# Side-chain edits to a nanobody against an ArsR-type helix-turn-helix protein

Target, an HTH arsR-type domain-containing protein from the Terrabacteria group: MTTAVELPLRERGVCCAPRLRLPAEKVDELSSVLKALADPTRLQMAVILRDAKEPVCICDLTGSFDLSQPTVSHHMAKLREAGLIESQKHGIWTLYSLRRDLSPATRRVLGALG

Starting binder, a 119-residue nanobody (VHH): EVQLVESGGGLVQAGGSLRLFCAASGFTFKKAYMAWLRQAPGKRREWVALINMRNNTQYAKSVKDRFTISRDNAKNTVSLQMNSLKPEDTAIYFCAKITFLGGKMYESWGQGTQVTVSS

Predicted structure:
């Protein structure tokens, strides 16, 4: 890892040295969320799930995006791995929804998407 | 009060067809997912077909391409066209309304209609 986070706190006489501003846990959470959303298709899917009043059927996503079911499942897996969504399977049904236990920070990111 | 009344069941020869109907009342039909489930003697109830409010459908593998679910929002009915029937399709068929509250799925179903497919 080659990041500025390796820089020591400055001692310049020198109350004003830059510091790391976010807790590491929040950095990990937000970076994972932002990486998952850094795809045009997944961004649209995330917005659809954010605004949905009910769980969204995989069949709606395949139809709306003109994508195969395996491709939709792949995108949903990326969103799930980032902790944004959950899935429900009831026999033959696969349904997706936004997780209800999202942090306030993650909710603010989703709210900024429009 | 939610009411789901199934009809159209009966006895049919293998290879034949039936159309099941479900009359629904007591809820906002056009906003509900509707489904058919079935239960064969000695078996657990299984999902057969689902249709959501946008007419997107899903089917159990065992009935795909033989059964067609449809809905009529003007009449508050859902139907199941069953073609190429097999003895293993013998079951009580239930119409179901599916709702989501807090992301949890809840289902209500009617009394069912018997379908018997003879060899």
């Amino acid at each position: 890892m080659t990041t500025a986070v390796e820089l020591p706190l400055r001692e310049r006489g020198v109350c004003c040295a830059p510091r790391l501003r976010l807790p590491a846990e929040k950095v990990d959470e937000l970076s994972s969320v932002l990486k998952a959303l850094a795809d045009p298709t997944r961004l649209q899917m995330a917005v659809i799930l954010r605004d949905a009043k009910e769980p969204v059927c995989i069949c709606d996503l395949t139809g709306s995006f003109d994508l195969s079911q395996p491709t939709v499942s792949h995108h949903m897996a990326k969103l799930r791995e980032a902790g944004l969504i959950e899935s429900q399977k009831h026999g033959i049904w696969t349904l997706y929804s936004l997780r209800r236990d999202l942090s306030p920070a993650t909710r603010r990111v989703l709210g900024a998407l429009g | 009060e939610v009411q789901l009344v199934e009809s159209g069941g009966g006895l049919v020869q293998a290879g034949g067809s039936l159309r099941l109907f479900c009359a629904a009342s007591g809820f906002t039909f056009k906003k509900a997912y509707m489904a058919w489930l079935r239960q064969a003697p000695g078996k657990r109830r299984e999902w057969v077909a689902l249709i959501n409010m946008r007419n997107n459908t899903q089917y159990a593998k065992s009935v795909k391409d033989r059964f067609t679910i449809s809905r009529d929002n003007a009449k508050n009915t859902v139907s199941l066209q069953m073609n190429s029937l097999k003895p293993e399709d013998t079951a009580i068929y239930f119409c179901a309304k599916i709702t989501f509250l807090g992301g949890k799925m809840y289902e209500s179903w009617g009394q069912g209609t018997q379908v018997t497919v003879s060899s």

The site on the target comprises helix residues C59, D60, G63 and Q69, strand residues Q88, H90, W93 and L95, and loop residues E54, P55, C57 and I92. Numbering is sequential along each chain and follows no antibody scheme. All structures and effects here are computed, and none is measured. Each variant is built from and compared with the working design, the best one up to that point.

## 1. Q58N/F100I/L101R

These edits change Q58 in CDR2 and F100 and L101 in CDR3. The starting binder cannot be placed reliably on the target, so their original contacts are unknown. When Q58N/F100I/L101R is modeled, the complex is greatly stabilized, and this variant becomes the working design.

N58 hydrogen-bonds to the backbone of target I92, I100 rests against target P55 and L95, and R101 only grazes target E54. The short amide and the branched hydrocarbon plausibly suit their partners, although no single edit can be credited.

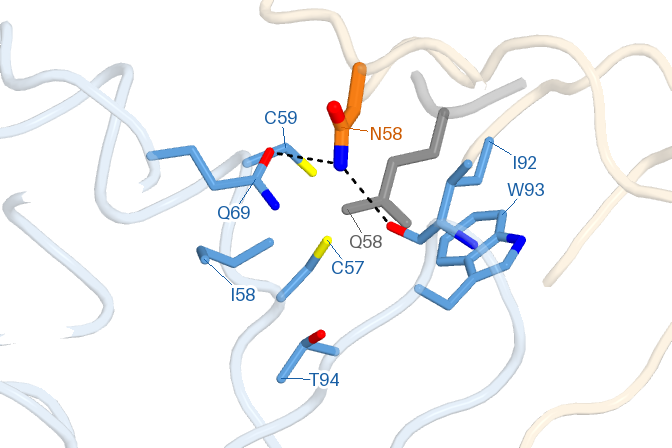
Q58N, with the old side chain in gray, the new one in orange and target residues, including Q69, I92 and W93, in blue. The close-ups each come from a single predicted structure, whose polar contacts are dashed; the text follows the consensus of the predictions, so the two can differ.

## 2. I98V

I98 in CDR3 lies against target W93. In terms of predicted binding, I98V makes the binder superior to the working design, and the edit is carried forward. Valine keeps the contact with one carbon fewer. It may fit more comfortably beside the indole ring, but the contacts alone do not explain the gain.

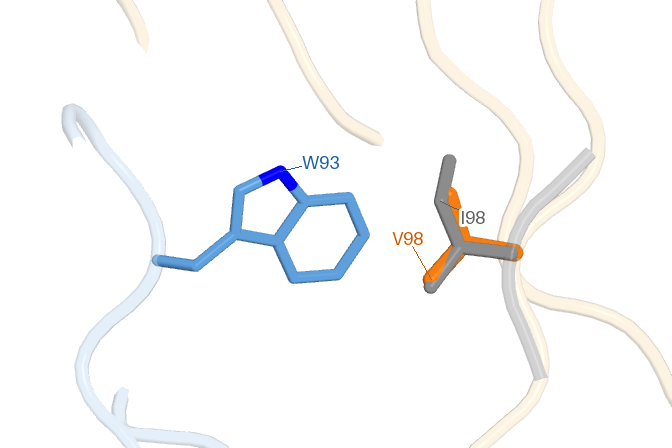
I98V beside target W93.

## 3. N52I/N58F/R101K

In CDR2, N52 touches target C59 and hydrogen-bonds to D60, while binder N58 bonds to target Q69 and the I92 backbone. R101 skims target E54. N52I/N58F/R101K appears highly detrimental to modeled binding and is dropped.

I52 still meets C59, F58 lies against target I58, C59, T62 and Q69, and K101 remains marginal. The hydrogen bonds of both asparagines are gone, and added nonpolar contact probably cannot replace them.

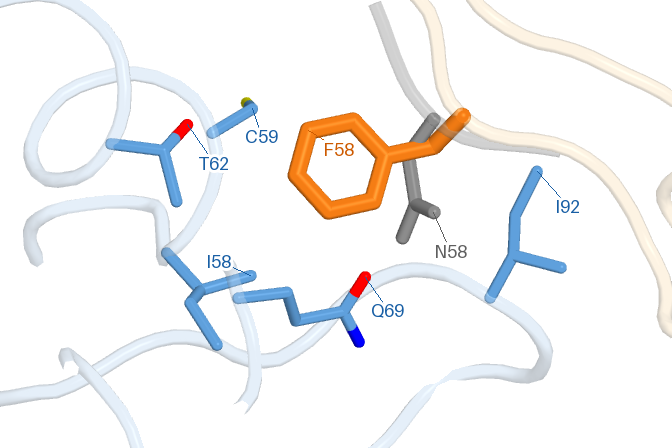
N58F among target I58, C59, T62, Q69 and I92.

## 4. K30S

K30 in CDR1 has no lasting contact with the target. K30S, when placed in the working design, leaves predicted binding about where it was and is not retained. Serine finds no partner either, suggesting that length and charge matter little here.

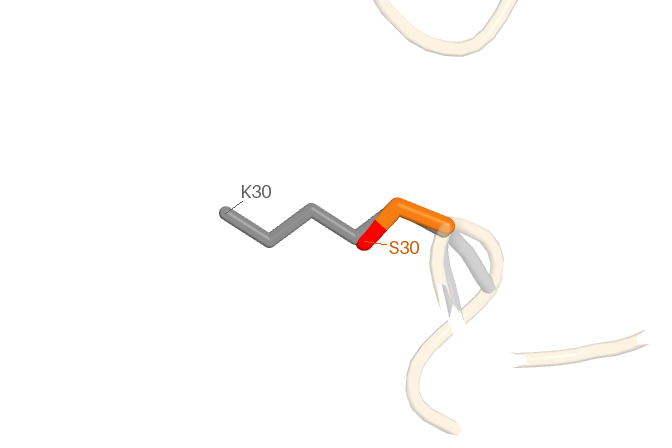
K30S, with no target residue near enough to draw.

## 5. A32H

A32, also in CDR1, does not consistently engage the target. When A32H is modeled, the complex is essentially unaffected, and alanine stays. The larger imidazole side chain likewise forms no stable contact, which probably accounts for the indifference.

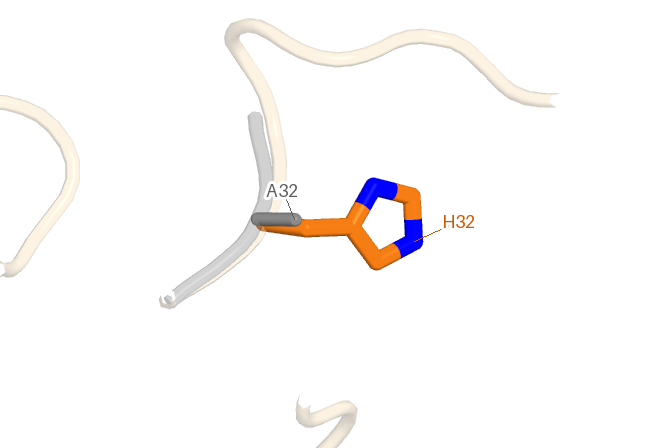
A32H, with no target residue within drawing range.

## 6. Y33H

Y33 in CDR1 contacts target C57, D60 and W93 and hydrogen-bonds to D60. Y33H is predicted to make the binder far inferior to the working design and is rejected.

Histidine retains only W93. Binder R54 and N56 take up interactions with D60, but binder N52, N56 and G102 lose their links to target C59, G63 and E54, respectively. The smaller ring seems unable to span W93 and D60 as tyrosine does.

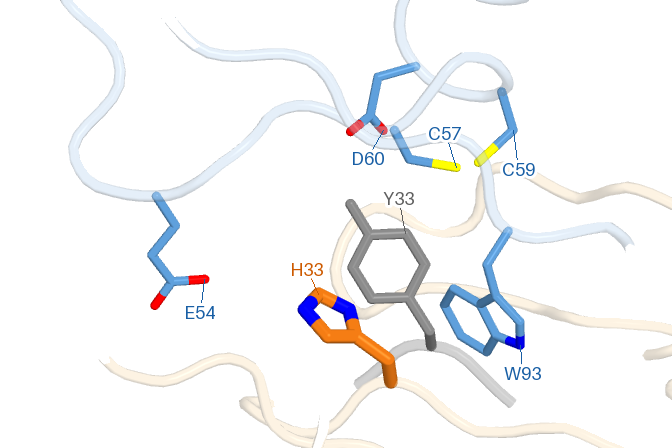
Y33H with target E54, C57, C59, D60 and W93.

## 7. L50F

L50 in CDR2 sits against target C59, I92 and W93. L50F appears detrimental to computed binding, so leucine is kept.

Phenylalanine holds these contacts and adds target C57, but binder N56 leaves target G63 and binder N58 loses its bond to target Q69. This particular ring may settle in a way that disturbs the rest of CDR2.

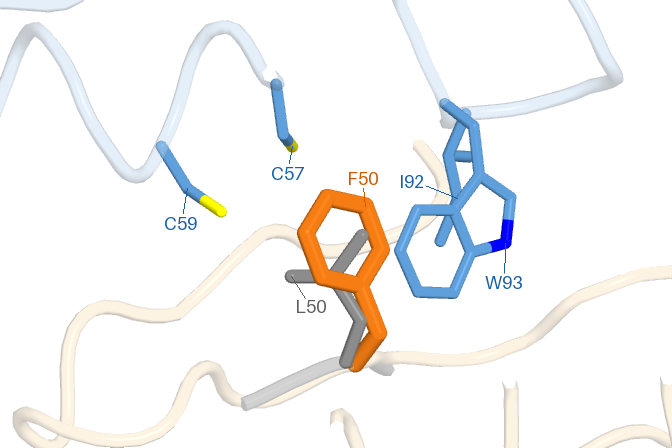
L50F against target C57, C59, I92 and W93.

## 8. N58Q/I100T/M105I

N58 bonds to target Q69 and the I92 backbone. In CDR3, I100 covers target E54, P55 and L95, and M105 covers target H90, W93 and L95. Placed in the working design, N58Q/I100T/M105I shifts predicted binding very unfavorably and is discarded.

Q58 keeps the backbone bond and touches target I58 and C59, but loses the Q69 bond. T100 contacts only target W93, while I105 keeps methionine's partners. Binder W47 gains target H90 and G91, and binder L50 loses C59. Uncovering P55 may contribute, though the effects are not separable here.

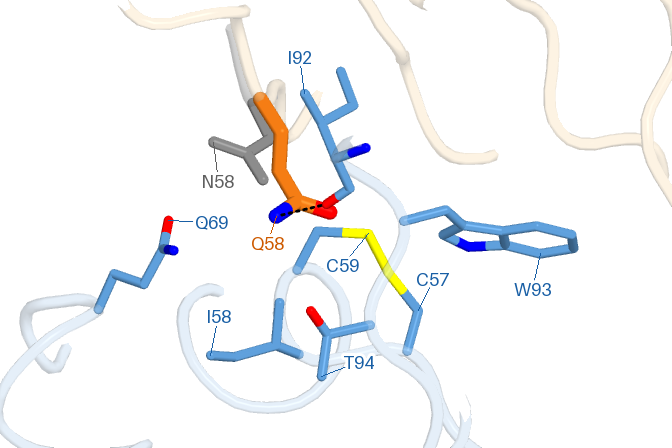
N58Q near target I58, C59, Q69 and I92.

## 9. M105I

M105, which lies across target H90, W93 and L95, is now edited alone. When M105I is modeled, the complex is destabilized, and methionine remains.

Isoleucine reaches the same residues, yet binder N58 loses its bond to target Q69 and binder I100 parts from target P55. A stiffer, β-branched side chain may displace the binder slightly. The penalty is smaller than in variant 8, implying that N58Q, I100T or both add harm there.

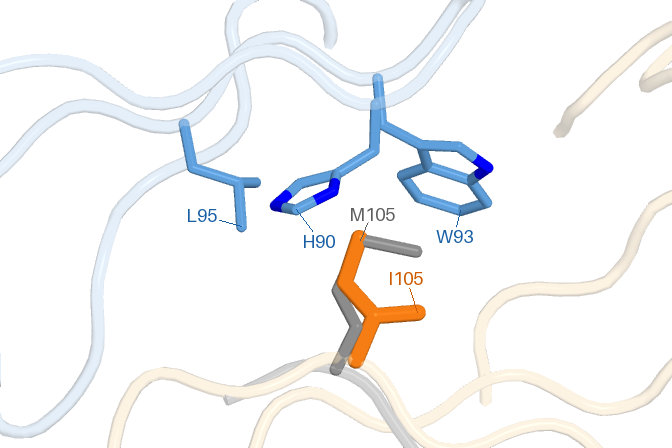
M105I with target H90, W93 and L95.

## 10. Y33W/R54F/M105I

Y33 engages target C57, D60 and W93, R54 in CDR2 just brushes target S64, and M105 meets target H90, W93 and L95. In expected binding, Y33W/R54F/M105I is far inferior to the working design, which stands.

No reliable binding geometry emerges. M105I is already unfavorable alone, and tryptophan lacks the hydroxyl suited to D60, but the share of each edit is unknown.

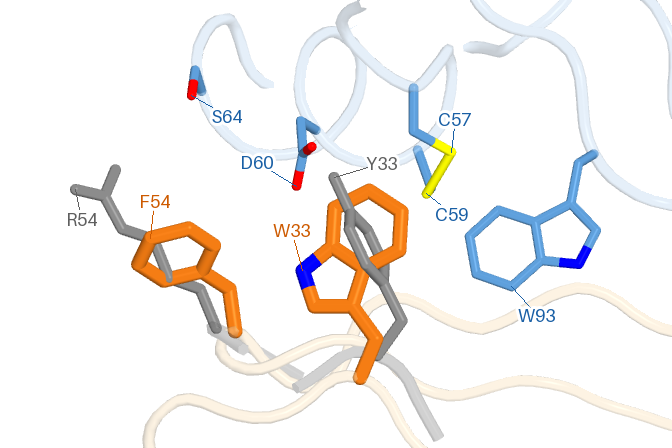
Y33W and R54F with target C57, C59, D60, S64 and W93.

## 11. Y106K

Y106 in CDR3 makes no persistent contact with the target. Y106K appears beneficial to predicted binding and joins the working design. Lysine has no steady partner either, so direct contacts do not explain the result. An effect on loop conformation or overall charge is possible.

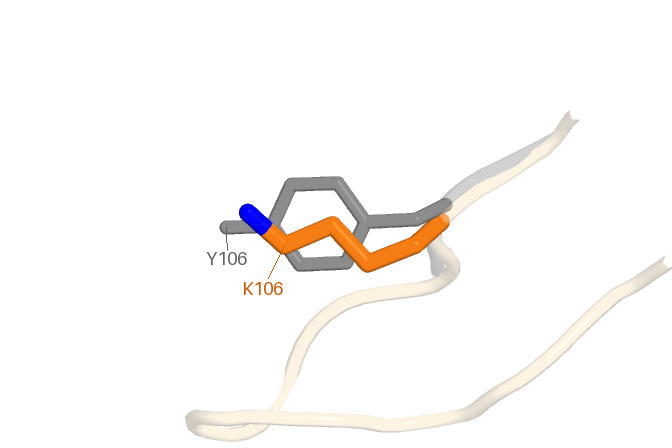
Y106K, with no target residue close enough to show.

## 12. Y33R

Y33 now touches target C59 as well as C57, D60 and W93, and still bonds to D60. Y33R, when placed in the working design, produces a large unfavorable shift in computed binding and is not adopted.

Arginine forms a salt bridge with D60 and retains W93, but gives up both cysteines, and binder N52 also loses C59. Charge pairing apparently cannot compensate for the packing of the phenol ring.

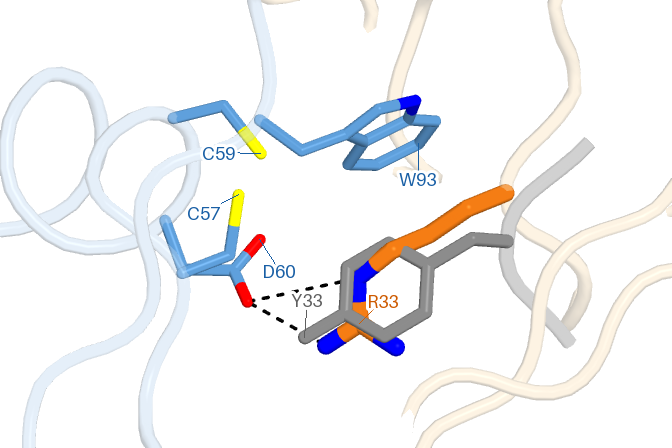
Y33R facing target C57, C59, D60 and W93.

## 13. Y33L/L50I/N56P

Y33 spans target C57, C59, D60 and W93, L50 meets target C59, I92 and W93, and N56 in CDR2 rests on target G63. When Y33L/L50I/N56P is modeled, the complex is severely destabilized, and the edits are set aside.

The binder can no longer be positioned with confidence. Loss of the tyrosine is a likely contributor, given the single edits at that position, although β-branching at 50 or proline's backbone constraint at 56 could also matter.

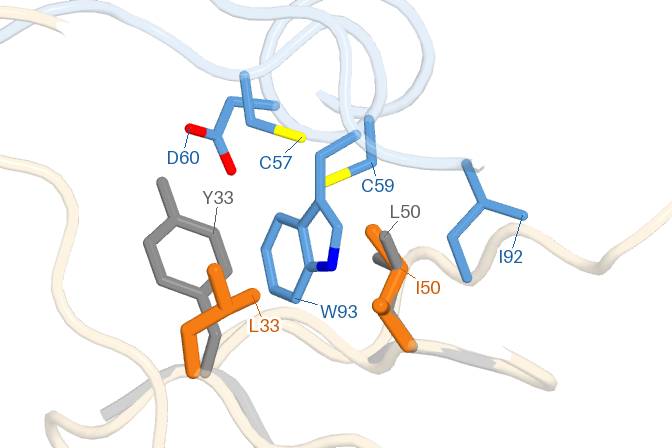
Y33L and L50I, laid onto the earlier design's pose, with target C57, C59, D60, I92 and W93.

## 14. I100D

I100 nestles against target E54, P55 and L95. I100D is expected to make the binder far inferior to the working design, and isoleucine is retained.

The variant has no dependable placement on the target. Aspartate would bring a charge onto the nonpolar P55 and L95 and close to the acidic E54, so both lost packing and repulsion are plausible causes.

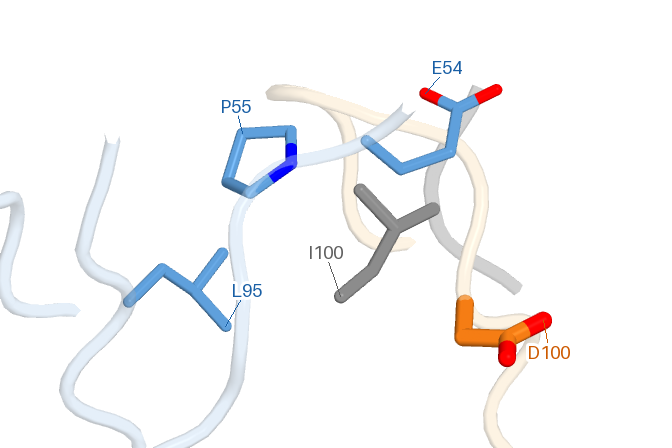
I100D with target E54, P55 and L95.

## 15. L50Y

L50 contacts the hydrophobic group of target C59, I92 and W93. L50Y appears inconsequential for modeled binding and is not carried forward.

Tyrosine adds target C57, as phenylalanine does, but here binder N56 keeps target G63 and gains C59. There thus seems to be room for a ring, though no benefit. The two aromatic edits are made in different working designs, so the hydroxyl may not be what separates them.

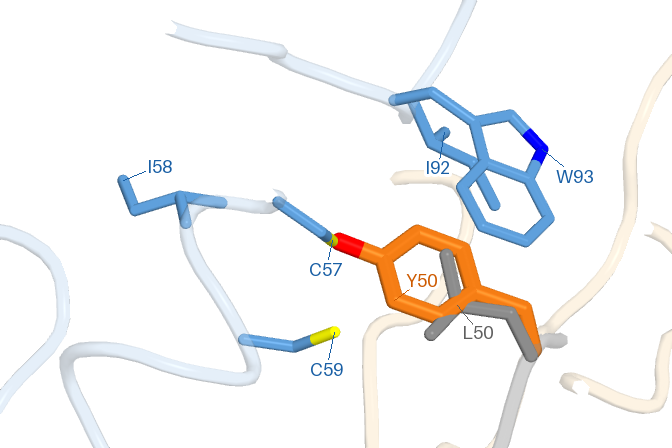
L50Y among target C57, I58, C59, I92 and W93.

## 16. N56D

N56 lies against G63 on a target helix. N56D, when placed in the working design, leaves predicted binding roughly unchanged, and asparagine stays.

Aspartate preserves the contact, probably because it has nearly the same shape. Binder R54 gains hydrogen bonds to target S64 and the D60 backbone, without evident net advantage.

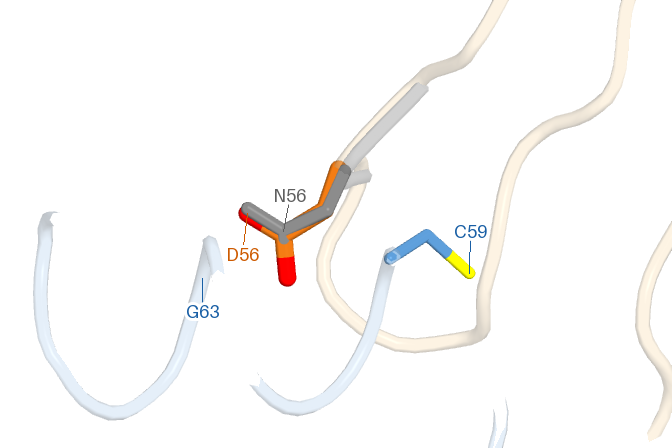
N56D beside target C59 and G63.

## 17. G102N

G102 in CDR3 hydrogen-bonds through its backbone to target E54. When G102N is modeled, the complex is about as stable as before, and glycine is kept. Asparagine makes the same bond and adds no contact, consistent with an interaction that depends on the main chain.

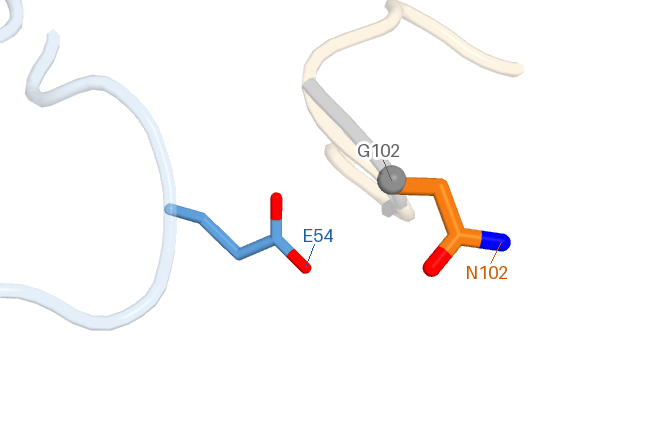
G102N next to target E54.

## 18. Y33S

Y33 lies across target C57, C59 and W93 while bonding to D60. In terms of computed binding, Y33S makes the binder far inferior to the working design and is rejected.

Serine touches only W93. Binder R54 forms a salt bridge with D60, and binder N56 contacts C59 and bonds to its backbone, but these do not make up the loss. A hydroxyl seems insufficient without the ring that extends it toward D60.

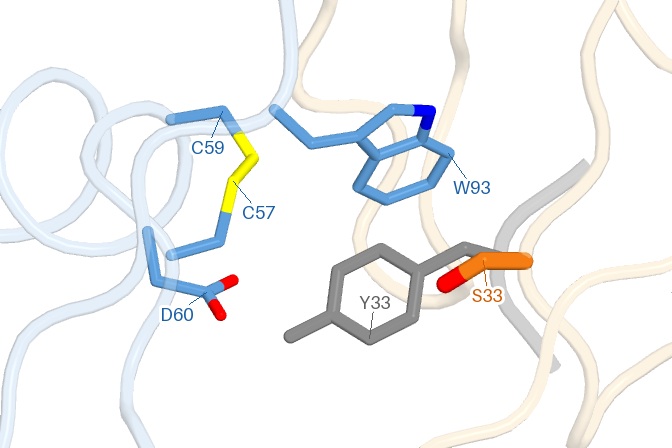
Y33S with target C57, C59, D60 and W93.

## 19. G103E

G103 in CDR3 makes backbone hydrogen bonds to target E54 and Q88. G103E appears detrimental to predicted binding, and glycine remains.

Glutamate keeps these bonds, touches target P55 and forms a salt bridge with target R100, while binder R54 gains a bond to target S64. However, the new carboxylate sits near target E54. That repulsion, perhaps with the loss of glycine's flexibility, probably outweighs the gains.

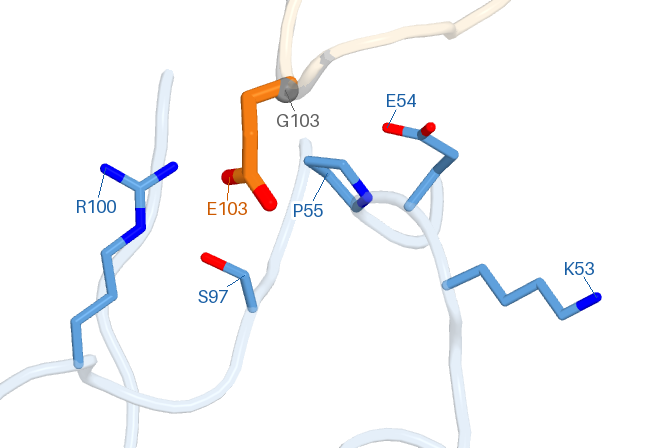
G103E among target K53, E54, P55, S97 and R100.

## The final design and what the target favors

The best design overall is variant 11, which carries Q58N/I98V/F100I/L101R/Y106K. It has a confidently modeled interface and is predicted to bind far better than the start.

Final sequence: EVQLVESGGGLVQAGGSLRLFCAASGFTFKKAYMAWLRQAPGKRREWVALINMRNNTNYAKSVKDRFTISRDNAKNTVSLQMNSLKPEDTAIYFCAKVTIRGGKMKESWGQGTQVTVSS

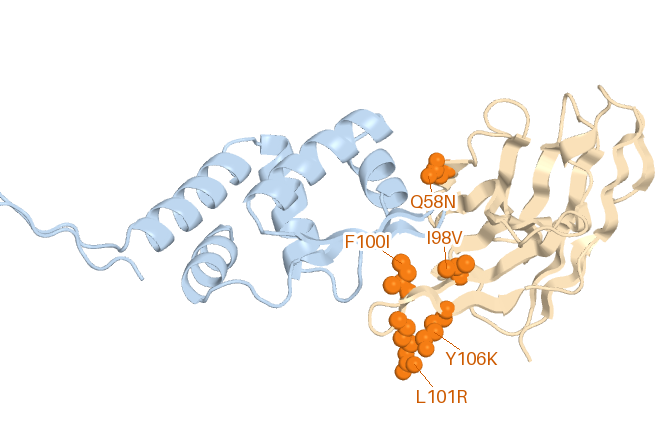
The whole final complex, with the target in pale blue, the binder in pale orange and side chains that differ from the start as orange spheres.

The predictions favor a binder that surrounds target W93 with hydrophobic side chains, here Y33, framework W47, L50, V98 and M105. Tyrosine at 33 is the clearest preference, since it combines ring packing with a hydrogen bond to target D60. Valine is preferred to isoleucine at 98, methionine to isoleucine at 105, and leucine suffices at 50. Position 100 is best served by a nonpolar side chain such as isoleucine over target P55 and L95.

Around this core, the favored design has short amides at binder 52 and 58, bonding to target D60 and the I92 backbone, respectively. Its main chain at 102 and 103 engages target E54, with 103 also reaching Q88. Lysine is favored over tyrosine at 106 for reasons the contacts do not reveal, and positions 30, 32, 56 and 102 tolerate the single edits tried.

The predictions argue against replacing binder Y33, placing acidic side chains at 100 or 103 near target E54, and using phenylalanine at 50. Making 52 and 58 hydrophobic is also suspect, although it is tested only in combination. At this site, an added contact or salt bridge does not by itself improve predicted binding, and preserving the existing packing and hydrogen bonds appears to count for more.